# Fitting a nanobody to a kinase domain surface

A surface that mixes charged and aromatic side chains poses a chemical problem: a binder must cover the oily patches without stranding charges away from water. Here that surface belongs to a phosphoribulokinase/uridine kinase domain-containing protein from the Bacteroidota/Chlorobiota group. All structures and outcomes come from a prediction model, and real binding may differ.

Target: MIIGIGGVSTAGKSSLAFQLRKHFSPKAKVKILCQDDFILPESEIPRIKKHIDWECPDSIDHDMYFQALQRERKVNEIIISEGLFAFNDERVGSLYDKRIFLMIERETFWKRKLADLRWGKEPEWYIEHIWNNYLKFGKIASERENVLRLHSDSKVDLEKVLEYLL

Starting nanobody: QVQLQESGGGLVQAGGSLRLSCAASGNIDDGYSMGWYRQAPGKEREFVAGIASSDVTKYADSVKGRFTISRDNAKNTVYLQMNSLKPEDTAVYYCAVIPRGGYFPKPNFAYWGQGTQVTVSS

Structure prediction before any mutation:
Amino acid sequence: MIIGIGGVSTAGKSSLAFQLRKHFSPKAKVKILCQDDFILPESEIPRIKKHIDWECPDSIDHDMYFQALQRERKVNEIIISEGLFAFNDERVGSLYDKRIFLMIERETFWKRKLADLRWGKEPEWYIEHIWNNYLKFGKIASERENVLRLHSDSKVDLEKVLEYLL
Amino acid sequence: QVQLQESGGGLVQAGGSLRLSCAASGNIDDGYSMGWYRQAPGKEREFVAGIASSDVTKYADSVKGRFTISRDNAKNTVYLQMNSLKPEDTAVYYCAVIPRGGYFPKPNFAYWGQGTQVTVSS
């Protein structure tokens, strides 16, 4: 089973992915693929002005990501694919058996990004750029079926996720 | 707070092997990456090898084919198997923990170990 998890930065994608792995292990072999680990070499990433555009679809090696999902499917029972652009590439999206989309309000995104000091204090123009690229490239069509859509401005209901995955 | 404990450094003759270990403990968010950097006297710290939370590996060109990075997620421990060691590999080797979303070879932020000396004699 391959589970795709999408949503903007700070929506809780990675936290949910690791909670699901904890729940299914040790009884099932589970692999998490974080899309952010498949960034292209810096020389190949698009730039916005003088800055590397880390958060656009063209920053991701989608071929490498697609191939990794196909390889891990052969040796794992559950694959969890998570990323801001988890639903952007159609070949990758075609591999998902289940789809989870985490939504947060813009105000929640901003509050969490400003409180997130792991990267130092990020410039506000870059935080807004992440939000705008999410709106352009990170959403899943509202009409798409077989998608669990959850608001994650508050803690995600893991029981509801587990029911969907059954 | 993240603490990093490195071990496995030492003196070895050229052509020899060493295995470095680094255990991470403390309050670490899920999805972190681990890696190794080194600094020779009078030089800047340079990337050696990294392993992402999804097990994607990256290597500096100077060590590719000689060094192998691996991790034990149950122990929050990263290993660097260093084979066919050269005098040019002599440096202090630093373990790094890179929070989720960070990138090799130049993360914006990392937690650093104290370093372990590797000396390769000719």
């Amino acid at each position: 089973m391959i589970i795709g998890i999408g949503g903007v930065s700070t929506a809780g994608k990675s936290s949910l992915a690791f909670q699901l792995r904890k729940h299914f292990s040790p009884k099932a072999k589970v692999k998490i693929l974080c899309q952010d680990d498949f960034i292209l070499p810096e020389s190949e990433i698009p730039r916005i002005k003088k800055h590397i555009d880390w958060e656009c679809p063209d920053s991701i090696d989608h071929d490498m990501y697609f191939q990794a999902l196909q390889r891990e499917r052969k040796v794992n029972e559950i694959i969890i694919s998570e990323g801001l652009f988890a639903f952007n590439d159609e070949r990758v999206g075609s591999l998902y058996d289940k789809r989870i989309f985490l939504m947060i309000e813009r105000e929640t995104f901003w509050k969490r990004k400003l409180a997130d000091l792991r990267w130092g204090k990020e410039p506000e123009w870059y935080i807004e750029h992440i939000w705008n690229n999410y709106l352009k490239f990170g959403k899943i069509a509202s009409e798409r079926e077989n998608v669990l859509r959850l608001h994650s401005d508050s803690k995600v209901d893991l029981e509801k996720v587990l029911e969907y995955l059954l | 707070q993240v603490q990093l404990q490195e071990s496995g450094g030492g003196l070895v003759q050229a052509g020899g092997s060493l295995r470095l270990s680094c255990a991470a403990s403390g309050n670490i968010d899920d999805g972190y990456s681990m890696g190794w950097y080194r600094q020779a006297p009078g030089k800047e710290r340079e990337f050696v090898a990294g392993i992402a939370s999804s097990d994607v590996t990256k290597y500096a060109d100077s060590v590719k084919g000689r060094f192998t990075i691996s991790r034990d997620n149950a122990k929050n421990t990263v290993y660097l198997q260093m084979n066919s060691l050269k005098p040019e590999d002599t440096a202090v080797y630093y373990c790094a923990v890179i929070p989720r979303g960070g990138y090799f070879p130049k993360p914006n932020f990392a937690y650093w170990g104290q370093g372990t000396q590797v000396t390769v004699s000719s």

Numbering is sequential along each chain rather than by an antibody scheme. Each variant is built on and compared with the template, the best design so far. The first template has no reliably predicted binding position.

## Variant 1

Q: What follows from changing binder serine 54 to glycine in CDR2, where no contacts are established?

A: Predicted affinity decreases. The placement stays uncertain, so no contact explains why.

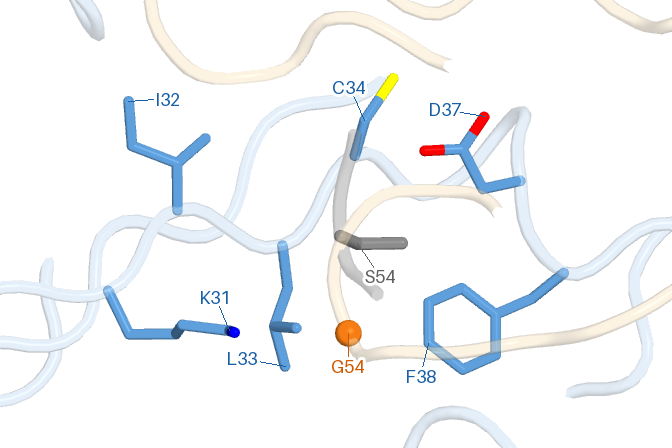
Serine 54 to glycine near target Leu33 and Asp37, with the old side chain gray, the new residue orange and the target blue. Here and below, any dashes link polar atoms that lie close in one sampled model; the text goes by what most predictions agree on, which may be fewer bonds.

## Variant 2

Q: CDR1 has no known partners either. What about serine 33 to phenylalanine?

A: The variant is predicted to bind more weakly, and the added ring brings no definite docking.

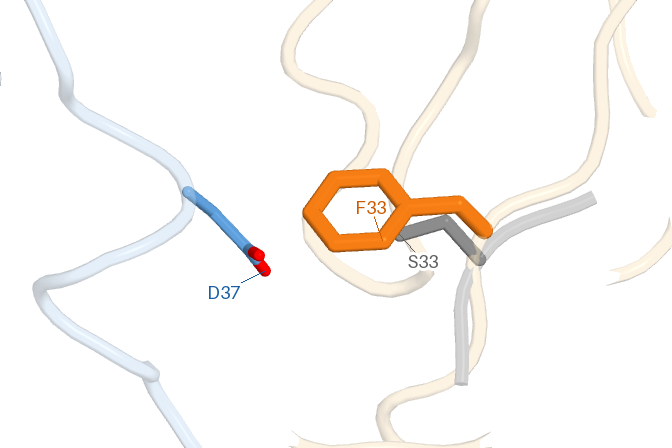
Serine 33 to phenylalanine, with target Asp37.

## Variant 3

Q: From the same unplaced template, how do serine 54 to tryptophan, aspartate 55 to isoleucine and, in CDR3, tyrosine 103 to alanine fare?

A: Binding is less likely, by the model. A more hydrophobic CDR2 and a trimmed CDR3 leave the position unresolved.

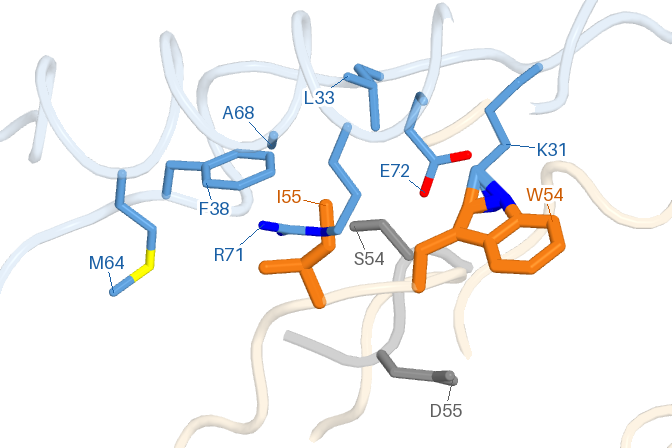
Serine 54 to tryptophan and aspartate 55 to isoleucine, with target Lys31, Leu33 and Phe38.

## Variant 4

Q: What if all three loops gain rings, through aspartate 30 to tryptophan, serine 53 to phenylalanine, valine 56 to histidine and proline 99 to phenylalanine?

A: Predicted affinity falls, with no trustworthy contacts before or after.

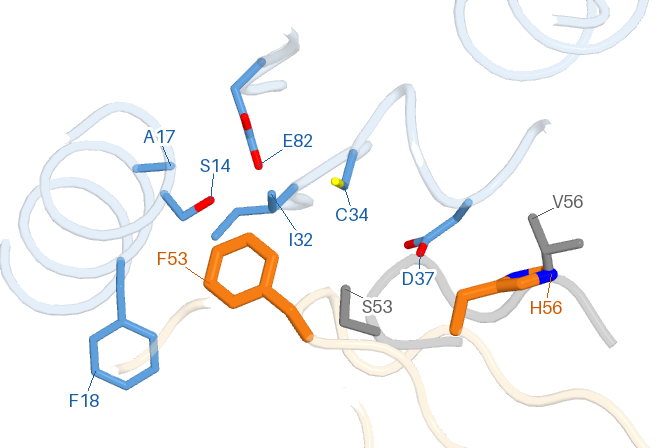
Serine 53 to phenylalanine and valine 56 to histidine, with target Phe18, Cys34 and Asp37.

## Variant 5

Q: How does the template respond to aspartate 29 to proline, glycine 31 to alanine, serine 54 to tyrosine and aspartate 55 to tyrosine?

A: The model expects weaker binding. Two negative charges are gone, but without a settled complex the cause is unknown.

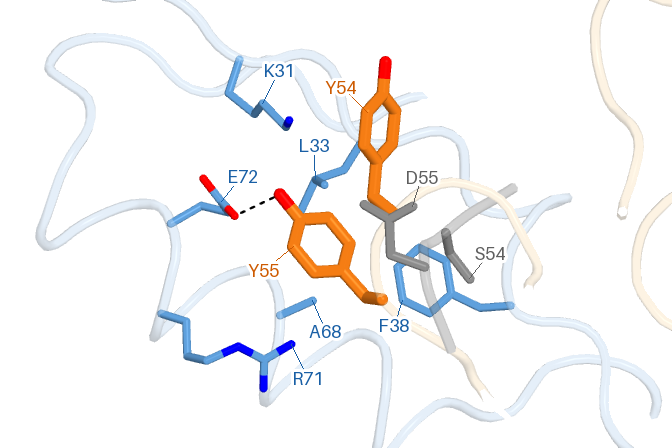
Serine 54 to tyrosine and aspartate 55 to tyrosine, with target Lys31, Leu33 and Phe38.

## Variant 6

Q: What does proline 99 to lysine do in the still unplaced CDR3?

A: Predicted affinity decreases. The loop trades a rigid ring for a positive charge and finds no dependable partner.

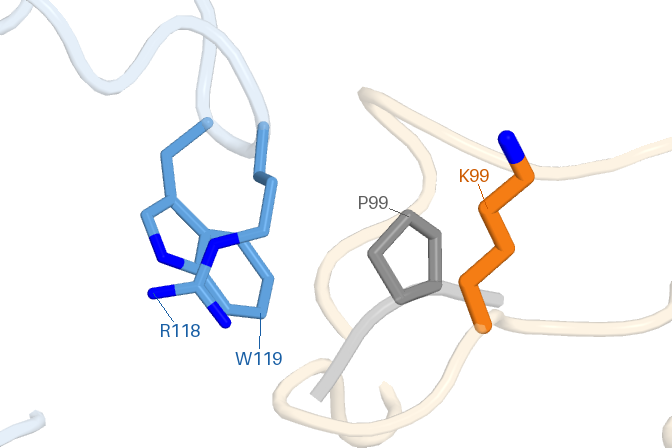
Proline 99 to lysine, with target Arg118 and Trp119.

## Variant 7

Q: What comes of aspartate 30 to glutamate, tyrosine 103 to arginine and lysine 106 to threonine, all without established contacts?

A: Predicted affinity increases greatly, and this becomes the template. Glu30 rests on target Phe18 and forms a salt bridge with Arg21. Arg103 lies against target Trp54 and Trp119 and pairs with Glu55, while Thr106 has no stable partner. Matching charges beside aromatic rings plausibly anchors both loops, though the individual contributions cannot be separated.

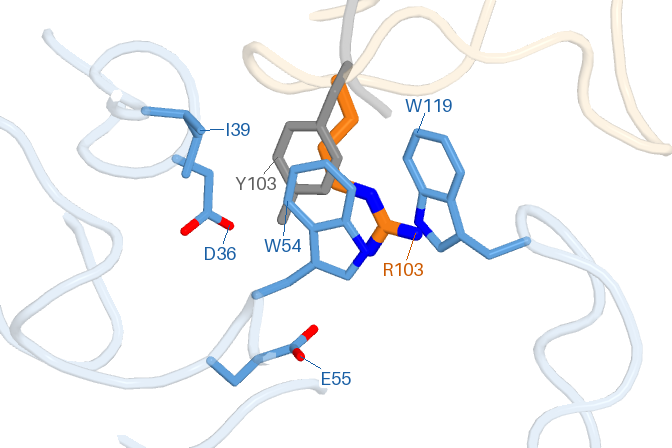
Tyrosine 103 to arginine, with target Trp54, Glu55 and Trp119.

## Variant 8

Q: Binder Gly31 grazes target Phe18, Asn108 grazes Arg118 and Gly120, and Lys58 and Ile98 hold nothing steadily. What follows from glycine 31 to aspartate, lysine 58 to arginine, isoleucine 98 to leucine and asparagine 108 to glycine?

A: The modelled interface improves, and all four carry forward. Asp31 packs against target Phe18 and pairs with Arg21, Arg58 brushes Ile39, Leu40 and Pro41, and Leu98 and Gly108 make no lasting contact. The new salt bridge may help, but it is not tested alone.

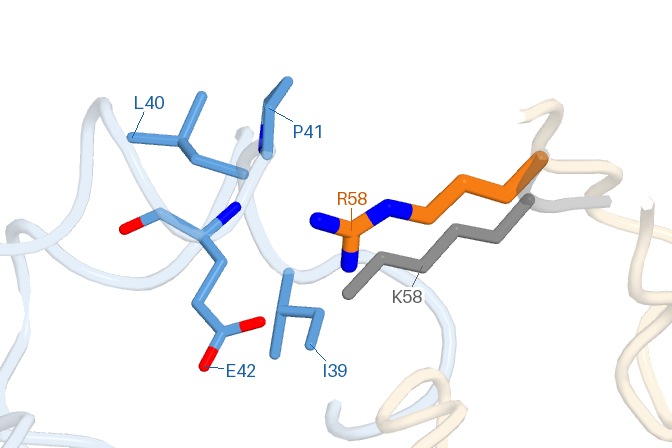
Lysine 58 to arginine, with target Ile39, Leu40 and Pro41.

## Variant 9

Q: Binder Pro105 in CDR3 has no steady partner. What does proline 105 to serine do?

A: The variant is predicted to bind more tightly and becomes the template. The Ser105 backbone hydrogen-bonds to target Glu42, and binder Ser54 gains packing against target Leu33. Removing proline's ring probably lets the loop settle against Glu42.

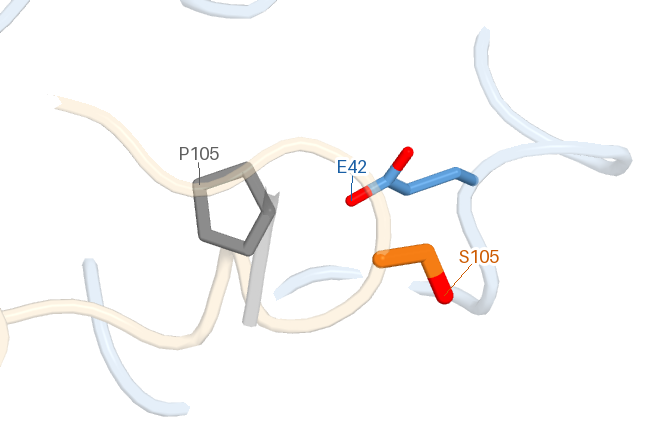
Proline 105 to serine, with target Glu42.

## Variant 10

Q: Binder Gly102 shares a backbone hydrogen bond with target Asp36. What about glycine 102 to arginine?

A: Predicted affinity drops sharply. Arg102 keeps that bond, packs against target Asp37 and bonds to the Ile39 backbone. However, binder Ser53 loses its backbone bond to Asp37, and Ser54 loses its hold on Leu33 and Cys34. The added bulk may displace CDR2.

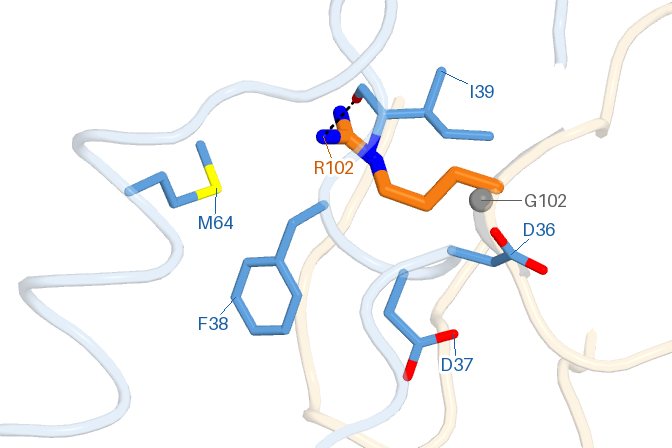
Glycine 102 to arginine, with target Asp36, Asp37 and Ile39.

## Variant 11

Q: In the template, Arg103 meets target Trp54, Glu55 and Trp119, Ser105 and Thr106 bond to Glu42, and Gly108 skims Arg118 and Trp119. How do arginine 103 to histidine, serine 105 to alanine, threonine 106 to arginine and glycine 108 to asparagine fare?

A: The modelled interface deteriorates badly. His103 touches target Ile39 and Trp54 without the salt bridge, Ala105 only grazes Glu42, Arg106 moves onto Trp54, and Asn108 holds nothing. Binder Gly101, Gly102 and Phe109 lose backbone bonds, suggesting a shifted CDR3 that gains elsewhere cannot offset.

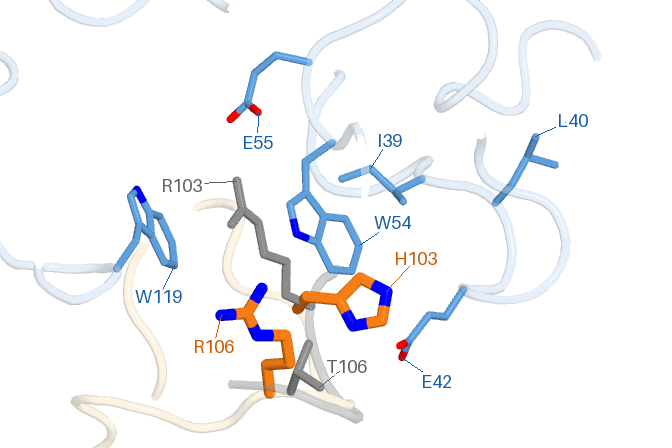
Arginine 103 to histidine and threonine 106 to arginine, with target Glu42, Trp54 and Glu55.

## Variant 12

Q: Binder Asp29 makes no stable target contact. What does aspartate 29 to phenylalanine change?

A: Predicted affinity is about the same, and the template stays. Nearby contacts shuffle, but Phe29 also finds no partner, which probably explains the indifference.

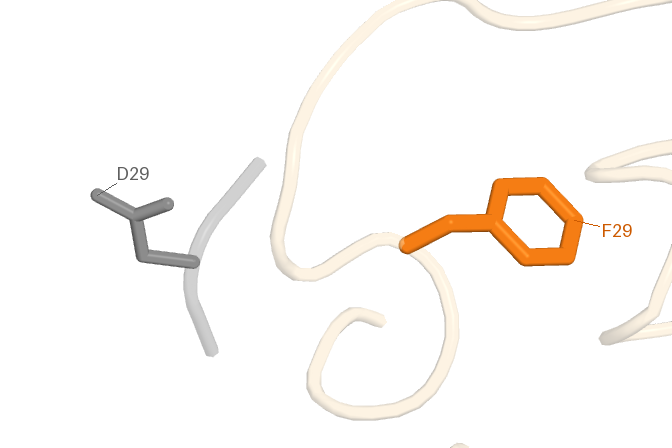
Aspartate 29 to phenylalanine, with no target residue close enough to draw.

## Variant 13

Q: Binder Arg103 packs against target Trp54 and Trp119 and pairs with Glu55. What about arginine 103 to lysine?

A: Predicted binding weakens. Lys103 keeps the same partners, so contacts alone do not explain this. Arginine's flat guanidinium group may suit the tryptophan rings better than lysine's compact amine.

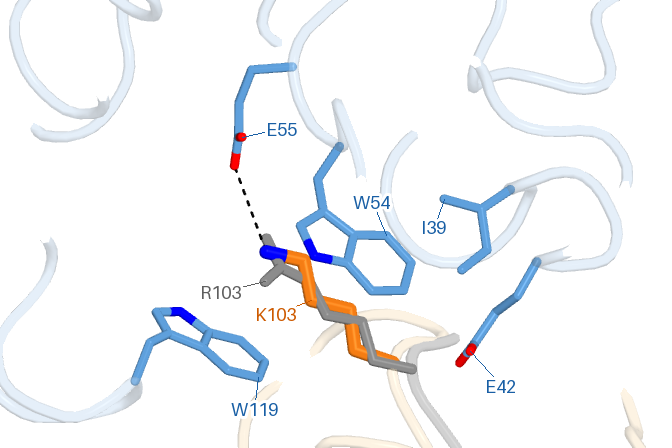
Arginine 103 to lysine, with target Trp54, Glu55 and Trp119.

## Variant 14

Q: Binder Ser53 bonds to target Asp37 through both backbone and side chain. What follows from serine 53 to arginine?

A: Binding is much less likely, by the model. Arg53 abandons Asp37, packs against target Ile32 and approaches the positive Arg21, while binder Arg100 leaves target Phe18. Lost hydrogen bonds and charge repulsion probably both contribute.

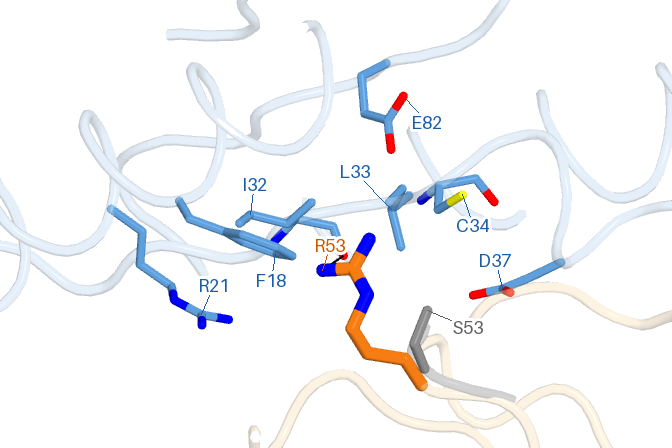
Serine 53 to arginine, with target Arg21, Ile32 and Asp37.

## Variant 15

Q: The backbone of binder Ser105 bonds to target Glu42. What does serine 105 to alanine do alone?

A: Predicted affinity is essentially unchanged, and the template keeps serine. Ala105 packs against Glu42 instead of bonding to it. The earlier gain thus seems to come from losing proline rather than adding a hydroxyl.

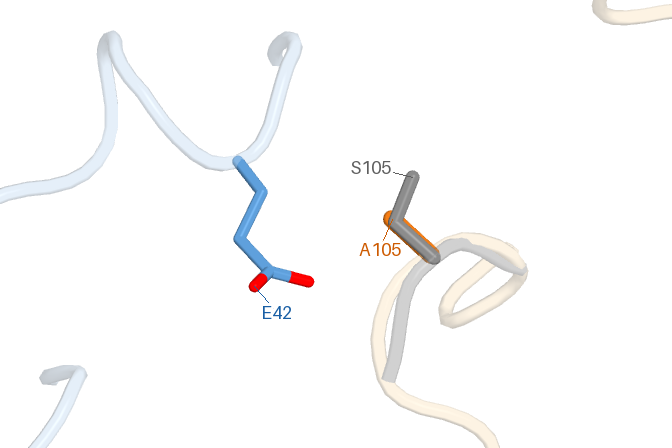
Serine 105 to alanine, with target Glu42.

## Variant 16

Q: Binder Glu30 rests on target Phe18, Ser54 on Leu33, Cys34, Asp37 and Phe38, Arg58 on the Asp37 and Ile39 backbone, and Arg103 on Trp54, Glu55 and Trp119. What comes of glutamate 30 to leucine, serine 54 to phenylalanine, arginine 58 to tyrosine and arginine 103 to methionine?

A: Predicted affinity decreases steeply, and the nanobody no longer docks reliably. Swapping polar anchors for hydrophobic groups across all three loops likely removes what orients it, though no single replacement can be blamed.

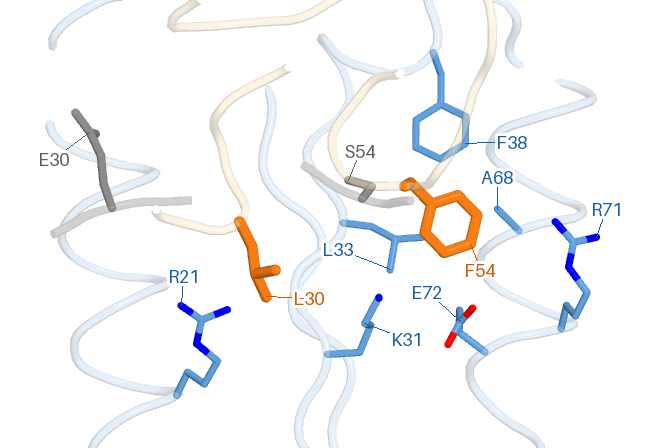
Serine 54 to phenylalanine and glutamate 30 to leucine, with target Arg21, Leu33 and Phe38.

## What this target wants

The best design is variant 9, which includes the replacements from variants 7 and 8. It has a confidently modelled interface and is predicted to bind far more tightly than the start.

Final nanobody: QVQLQESGGGLVQAGGSLRLSCAASGNIDEDYSMGWYRQAPGKEREFVAGIASSDVTRYADSVKGRFTISRDNAKNTVYLQMNSLKPEDTAVYYCAVLPRGGRFSTPGFAYWGQGTQVTVSS

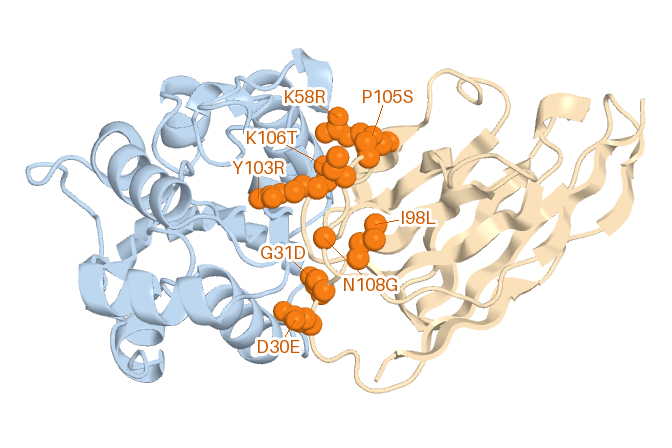
The final complex, with the target pale blue, the binder pale orange and side chains that differ from the start as orange spheres.

In CDR1, the predictions favor acidic residues at 30 and 31, beside target Phe18 and Arg21. In CDR2 they favor small hydroxyl side chains at 53 and 54 around target Asp37, supported by Asp55 pairing with target Lys31 and Arg58 bonding to the target backbone.

In CDR3, they favor arginine at 103 against target Trp54, Glu55 and Trp119, glycine at 102 against Asp36, and serine or alanine at 105 beside Thr106, both facing Glu42. Binder Arg100 also pairs with target Glu82 and Phe109 holds Arg118, though neither is varied.

The predictions disfavor arginine at 53 or 102, lysine at 103, proline at 105, and wholesale replacement of polar contacts with hydrophobic ones.